Engineer: The target is a STAS domain-containing protein from Alphaproteobacteria: MVSVRKEAIVTIEGTLGVKDSKDIGQRLYEALDKHECVTIDVHEQAECSIGIVQIIISAQRTARHLGRELRLADTPSPAFKTILIRAGLLSPDGGARTEEEQFWVSSAAELDRELDGVTS

The starting binder is a nanobody, numbered sequentially along its chain: QVQLQESGGGLVQAGGSLRLSCAASGNTFSISAVGWYRQAPGKERELVASIISRDRTYYADSVKGRFTISRDNAKNTVYLQMNSLKPEDTAVYYCAAATVYSLGSGGLPEEDVDYWGQGTQVTVSS

Structure prediction before any mutation:
């Protein structure tokens, strides 16, 4: 029997080249199609790769289109946070005030704890 | 596409050791789980061990304490160290990989496997 599953992990690791973005995007689409929630586990090597931010933004659009939840497994490393600030996805001081900014600094474990006890 | 190539199989005496290797090539950047299945003649394929992401592992009860799965990210290679081998470990061993790991699945279910290797024979003599 095939049904929509609860949660999946999609791991992205290693140093990505430009051509890898399409393949990873397709894998994320397939995961979001089959699961209510997808957690992307971006390892440190991949955080600094060209295109990683655009891959994740594309996945956010897919999640909205399919009515799914998308999360990051971990908070960004200091180097990745710098990339996010320069891309305008976090405030200049590294803070996250909007819901869109919060996506980048929340982790799956931290988010689950907040949903258990707090509404925003 | 991902291609998986097993190596390290062979003939070994009971009590001996082998290390299987699974080398992945192609678009390997989004592999979320890698595991080893085995199939003895006349039996169904069974999951032996899997490694999810970097360090989460699963082992079948029949191999716990004897087999160790590990990963060398620099070489895109997963290893299965098999110690204290028994005749009942005789089988063709297959590397399996999934691009998406469903949480709560307990290991790497066969229906989630996206890529299979060709298999390598392990024979354990009495």
């Amino acid at each position: 029997m095939v049904s929509v599953r609860k949660e999946a992990i999609v791991t992205i690791e290693g140093t990505l080249g430009v051509k890898d973005s399409k393949d990873i995007g397709q894998r994320l689409y397939e995961a979001l199609d089959k699961h209510e929630c997808v957690t992307i586990d971006v390892h440190e090597q991949a955080e600094c790769s060209i295109g990683i931010v655009q891959i994740i933004i594309s996945a956010q659009r897919t999640a909205r289109h399919l009515g799914r939840e998308l999360r990051l497994a971990d908070t960004p490393s200091p180097a990745f946070k710098t990339i996010l600030i320069r891309a305008g996805l976090l405030s200049p001081d590294g803070g996250a005030r909007t819901e869109e900014e919060q996506f980048w600094v929340s982790s799956a474990a931290e988010l689950d704890r907040e949903l258990d006890g707090v509404t925003s | 596409q991902v291609q998986l190539q097993e190596s390290g199989g062979g003939l070994v005496q009971a009590g001996g050791s082998l290390r299987l290797s699974c080398a992945a090539s192609g678009n390997t950047f989004s592999i979320s789980a890698v595991g080893w299945y085995r199939q003895a003649p006349g039996k169904e394929r069974e999951l032996v061990a899997s490694i999810i992401s970097r360090d989460r592992t699963y082992y079948a009860d029949s191999v716990k304490g004897r087999f160790t799965i590990s990963r060398d990210n620099a070489k895109n290679t997963v290893y299965l160290q098999m110690n204290s081998l028994k005749p009942e470990d005789t089988a063709v061993y297959y590397c399996a990989a999934a691009t998406v790991y469903s949480l709560g699945s307990g290991g790497l279910p066969e229906e989630d496997v996206d890529y299979w290797g060709q298999g390598t024979q392990v024979t354990v003599s009495s």

Where does it sit?

Analyst: Along the target's strand from E7 to I12, and against nearby loops and the helix carrying D20 and R27. Every structure and outcome here is a computational prediction about the interface, not a measurement.

Engineer: What does F29W+V100D do?

Analyst: It is predicted to be deleterious, with no reliable pose. In CDR1, F29 originally rests on target L16 and D20, while CDR3's V100 meets target V10 and A31. Tryptophan may be too bulky, or aspartate too polar for that greasy patch.

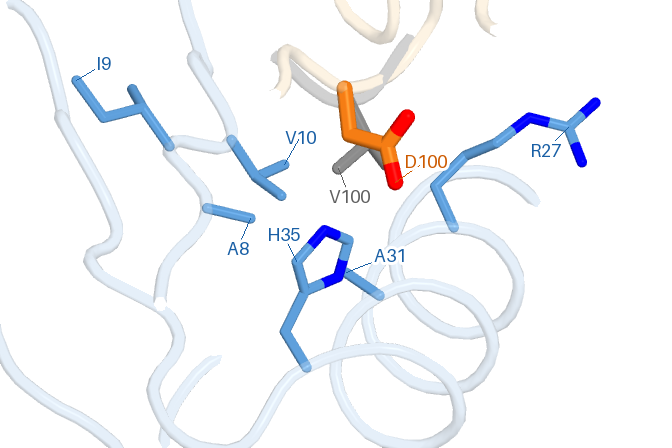
V100D laid onto the earlier pose near target V10 and A31, with the old side chain gray, the new one orange and target residues blue. Throughout, dashed lines are the polar contacts of just the one model drawn; only those that persist from model to model count as bonds in the text.

Engineer: And S32L+Y101E?

Analyst: The prediction is strongly deleterious, and placement becomes uncertain. CDR1's S32 normally hydrogen-bonds to the target's T11 backbone, which a leucine side chain cannot do. CDR3's Y101 pairs with target I9 through its backbone, so glutamate's effect is less obvious.

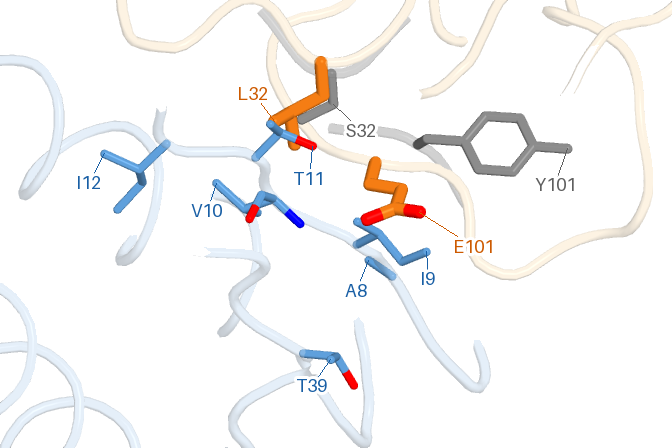
S32L+Y101E laid onto the earlier pose beside target I9, V10 and T11.

Engineer: How about L103N+Y115V?

Analyst: This CDR3 mutant is predicted to be deleterious and finds no dependable pose. Asparagine probably replaces L103 poorly against target E7, A8 and I9, and valine cannot make Y115's hydrogen bond to target R27.

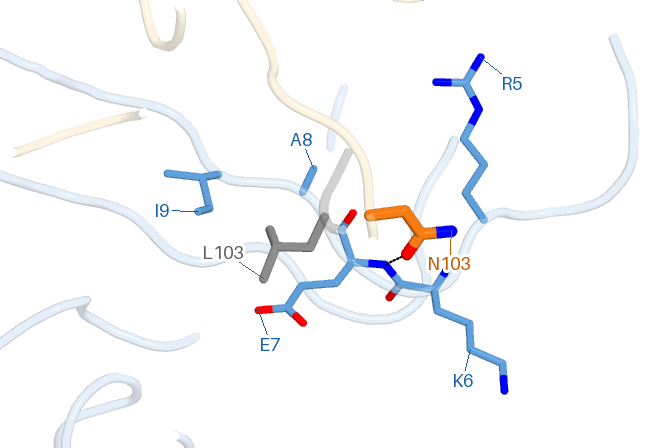
L103N beside target E7, A8 and I9.

Engineer: What happens with F29L+S30R?

Analyst: A deleterious effect is predicted, without a trustworthy pose. Leucine removes the ring lying on target L16 and D20. Binder S30 only grazes the target, and arginine there might repel nearby target R27.

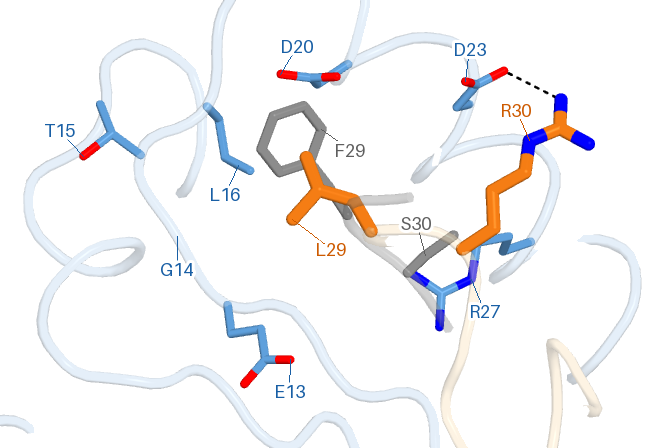
F29L+S30R near target L16, D20, D23 and R27.

Engineer: And T99R+S102L?

Analyst: It is predicted to be strongly deleterious, and its pose is unresolved. CDR3's T99 lies against target R27, so arginine could bring like charges together. Leucine also forfeits S102's hydrogen bonds to target R5 and H35.

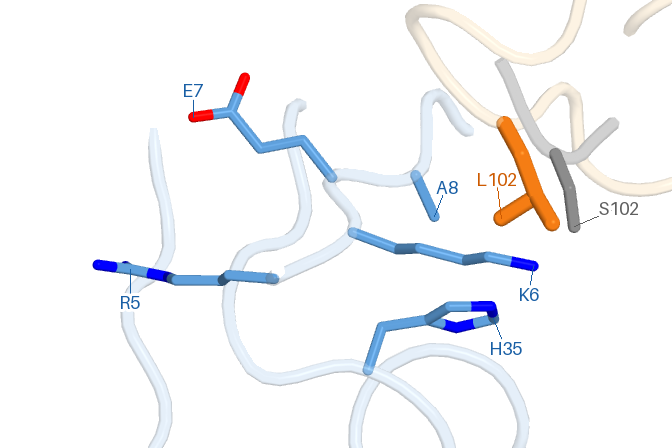
S102L near target R5, A8 and H35.

Engineer: What about S102L+L103R?

Analyst: That is predicted to be neutral, so the start remains the running best. In a shifted pose, L102 settles against target A8 and H35. R103 keeps the backbone bond to target E7 and forms salt bridges with target E7 and E114. Nearness to target R71 and a lost hydrogen bond from binder R54 to target H43 may offset those gains. Leucine at 102 is therefore tolerable in this pairing.

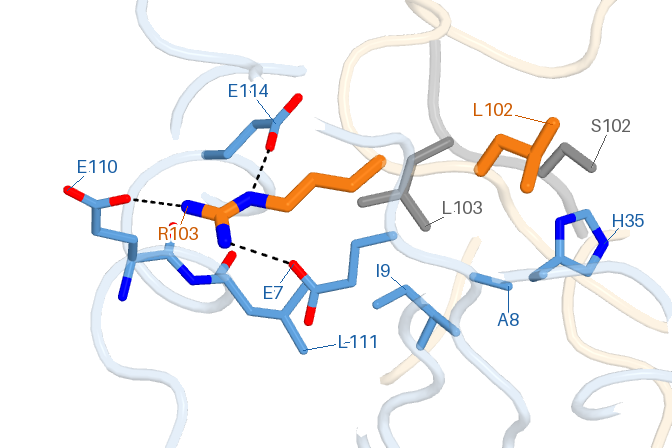
S102L+L103R among target E7, A8, H35 and E114.

Engineer: How does F29Y+Y101K fare?

Analyst: It is predicted to be beneficial and becomes the running best. Y29 retains phenylalanine's contacts, reaches target I24 and hydrogen-bonds to target D23, a natural partner for its hydroxyl. K101 keeps the backbone pairing with target I9 and also leans against it.

The pose shifts too. In CDR2, I52 meets target L115, while R54 and R56 form salt bridges with target D112 and D116, respectively. R54 leaves target H43, and the framework's R71 loses its salt bridge to target E13. Neither substitution can take sole credit.

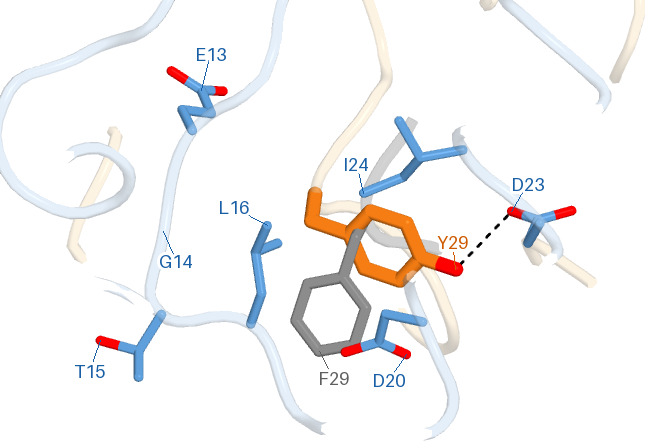
F29Y beside target L16, D20, D23 and I24.

Engineer: What does T57A+S102D do on that background?

Analyst: The predicted effect is strongly beneficial, making this the running best. CDR2's T57 has no steady contact, and alanine just brushes target T119. D102 keeps the hydrogen bond to target H35 but loses serine's contacts with target R5. These local changes hardly explain the gain. Closer CDR2 packing may contribute, as S53 now meets target I9 and R54 meets target D41 and L111.

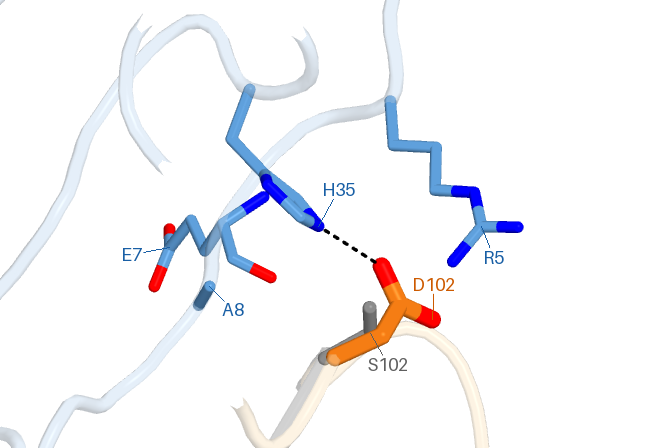
S102D near target R5 and H35.

Engineer: And Y29S+D102L?

Analyst: This mutant is predicted to be strongly deleterious, with no convincing placement. Serine is probably too short to cover target L16, D20 and I24 as Y29 does. Leucine cannot keep D102's bond to target H35, though its earlier tolerance cautions against blaming it alone.

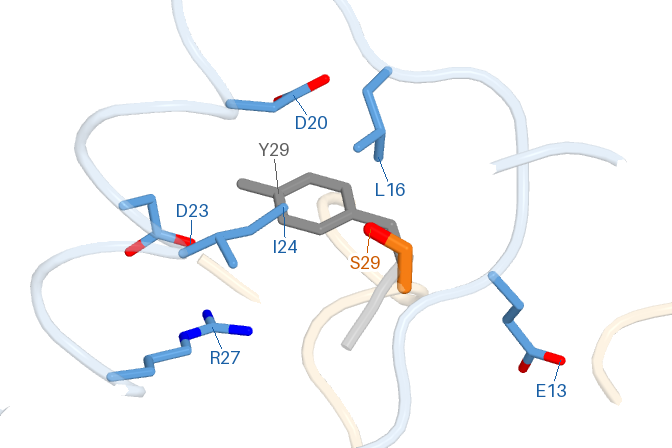
Y29S laid onto the earlier pose near target L16, D20, D23 and I24.

Engineer: What about Y29F+K101W?

Analyst: It comes out as strongly deleterious in the prediction. F29 still touches target L16 and D20 but loses I24 and the bond to D23. W101 keeps target I9 and reaches L115 and V118, yet binder R56 stops packing against target D112 and D116, and binder R54 against target D41. The missing hydroxyl may matter, or the large indole may disturb CDR2's fit.

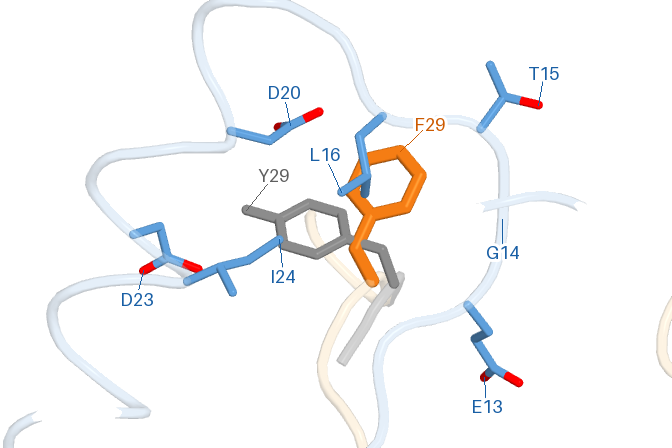
Y29F beside target L16, D20, D23 and I24.

Engineer: How about I52G+A57T?

Analyst: The pair is predicted to be strongly deleterious. Binder I52 rests on target T119 and A57 skims it, but neither replacement makes steady contact. Binder R56 loses T119 as well. Glycine plausibly removes support from CDR2, although restoring threonine may also cost something.

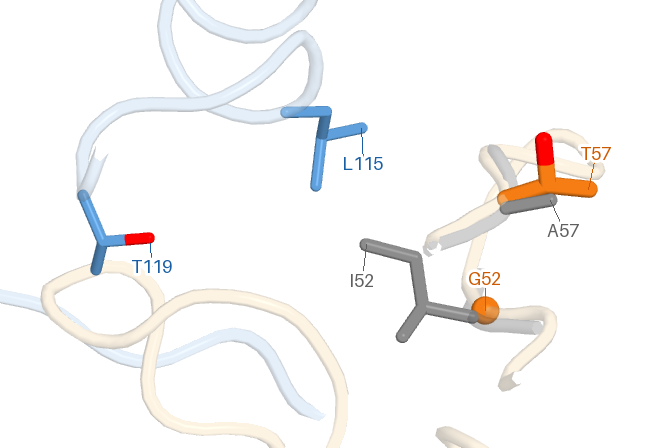
I52G+A57T near target L115 and T119.

Engineer: And A57F+G106Q?

Analyst: A strongly deleterious result is predicted. CDR3's G106 makes a backbone hydrogen bond with target V118 that glutamine loses, perhaps because the loop needs glycine's flexibility. F57 finds no steady partner, while binder S53 loses target I9 and T11, and binder R54 loses target L111.

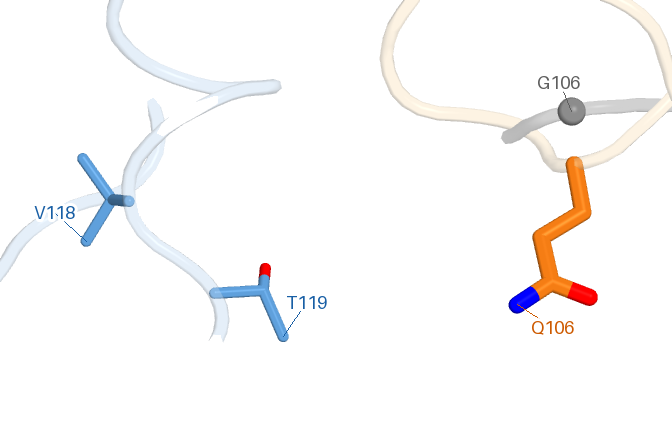
G106Q near target V118 and T119.

Engineer: What does Y29F+D112S do?

Analyst: It is predicted to be strongly deleterious, leaving the pose in doubt. Serine cannot form the salt bridge between the binder's D112, in CDR3, and target R5. Phenylalanine again lacks the hydroxyl for target D23. Both Y29F mutants suggest that hydroxyl matters, but neither isolates it.

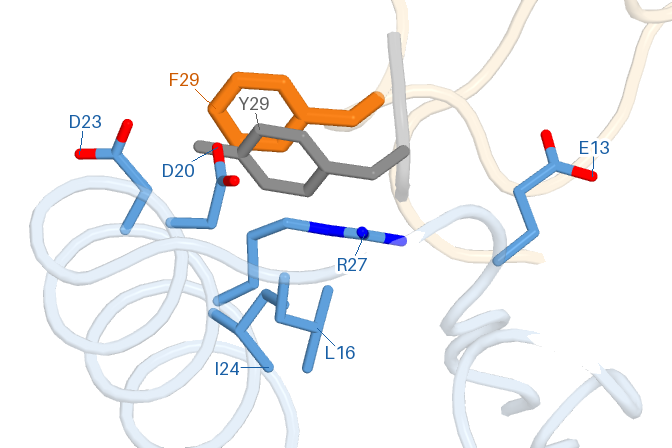
Y29F near target D20, D23 and I24.

Engineer: What about N27E+R54K?

Analyst: This is predicted to be strongly deleterious, and the nanobody adopts another pose. CDR1 position 27 has no steady contact with either side chain. Binder R54 forms salt bridges with target D41, D74 and D112 and lies against L111 and L115, whereas lysine only touches D74. Arginine's broad guanidinium group probably spans this acidic cluster better, despite the equal charge.

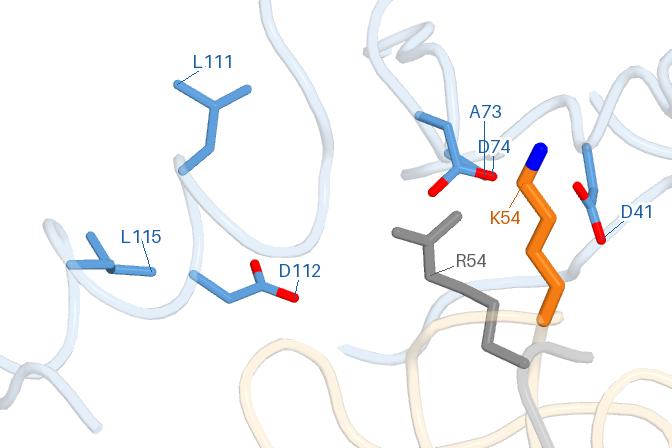
R54K among target D41, D74, L111, D112 and L115.

Engineer: And S32A+S105Y?

Analyst: Strongly deleterious is the prediction, again with a different pose. A32 touches target I9 but lacks serine's bond to the T11 backbone. CDR3's S105 grazes target V118, while tyrosine makes no lasting contact. Either the lost hydroxyl or the added bulk could be responsible.

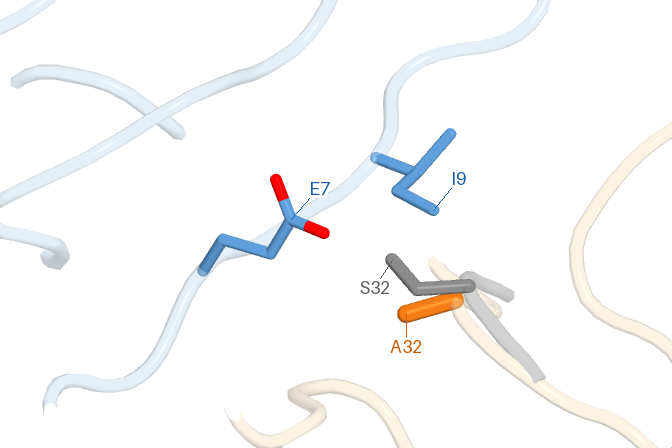
S32A near target E7 and I9, with the old binder laid onto the new pose.

Engineer: Which design is best overall?

Analyst: F29Y+T57A+Y101K+S102D, predicted to be far better than the start, with a moderately confident interface: QVQLQESGGGLVQAGGSLRLSCAASGNTYSISAVGWYRQAPGKERELVASIISRDRAYYADSVKGRFTISRDNAKNTVYLQMNSLKPEDTAVYYCAAATVKDLGSGGLPEEDVDYWGQGTQVTVSS

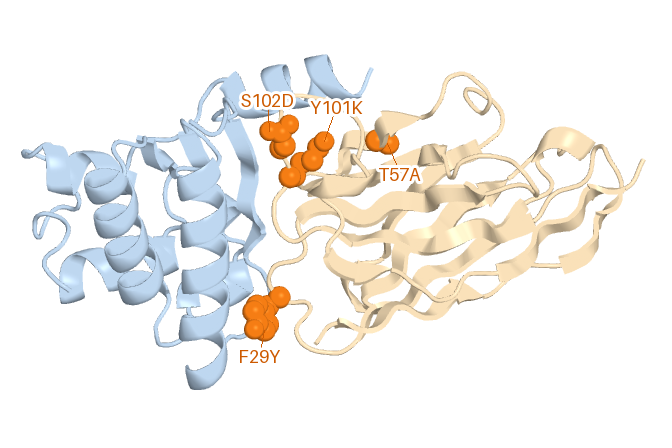
The final complex, with the target pale blue, the binder pale orange and side chains differing from the start as orange spheres.

Engineer: What does this target want from a binder?

Analyst: The predictions favor backbone pairing from binder positions 101 and 103 to target I9 and E7, with valine at 100 against target V10 and A31. In CDR1, they favor tyrosine at 29 for target D23 and its neighbors, and serine at 32 for target T11. In CDR2, arginines at 54 and 56 suit the target's aspartates, with isoleucine at 52 and a small residue at 57 beside target T119.

The preferred CDR3 also has lysine at 101, aspartate at 102 for target H35, glycine at 106, aspartate at 112 for target R5 and tyrosine at 115 for target R27. Because substitutions come in pairs, each preference is an inference. The predictions argue against stripping these hydrogen bonds and salt bridges, putting charge at 100, placing arginine near target R27, or adding bulk at 57, 105 and 106.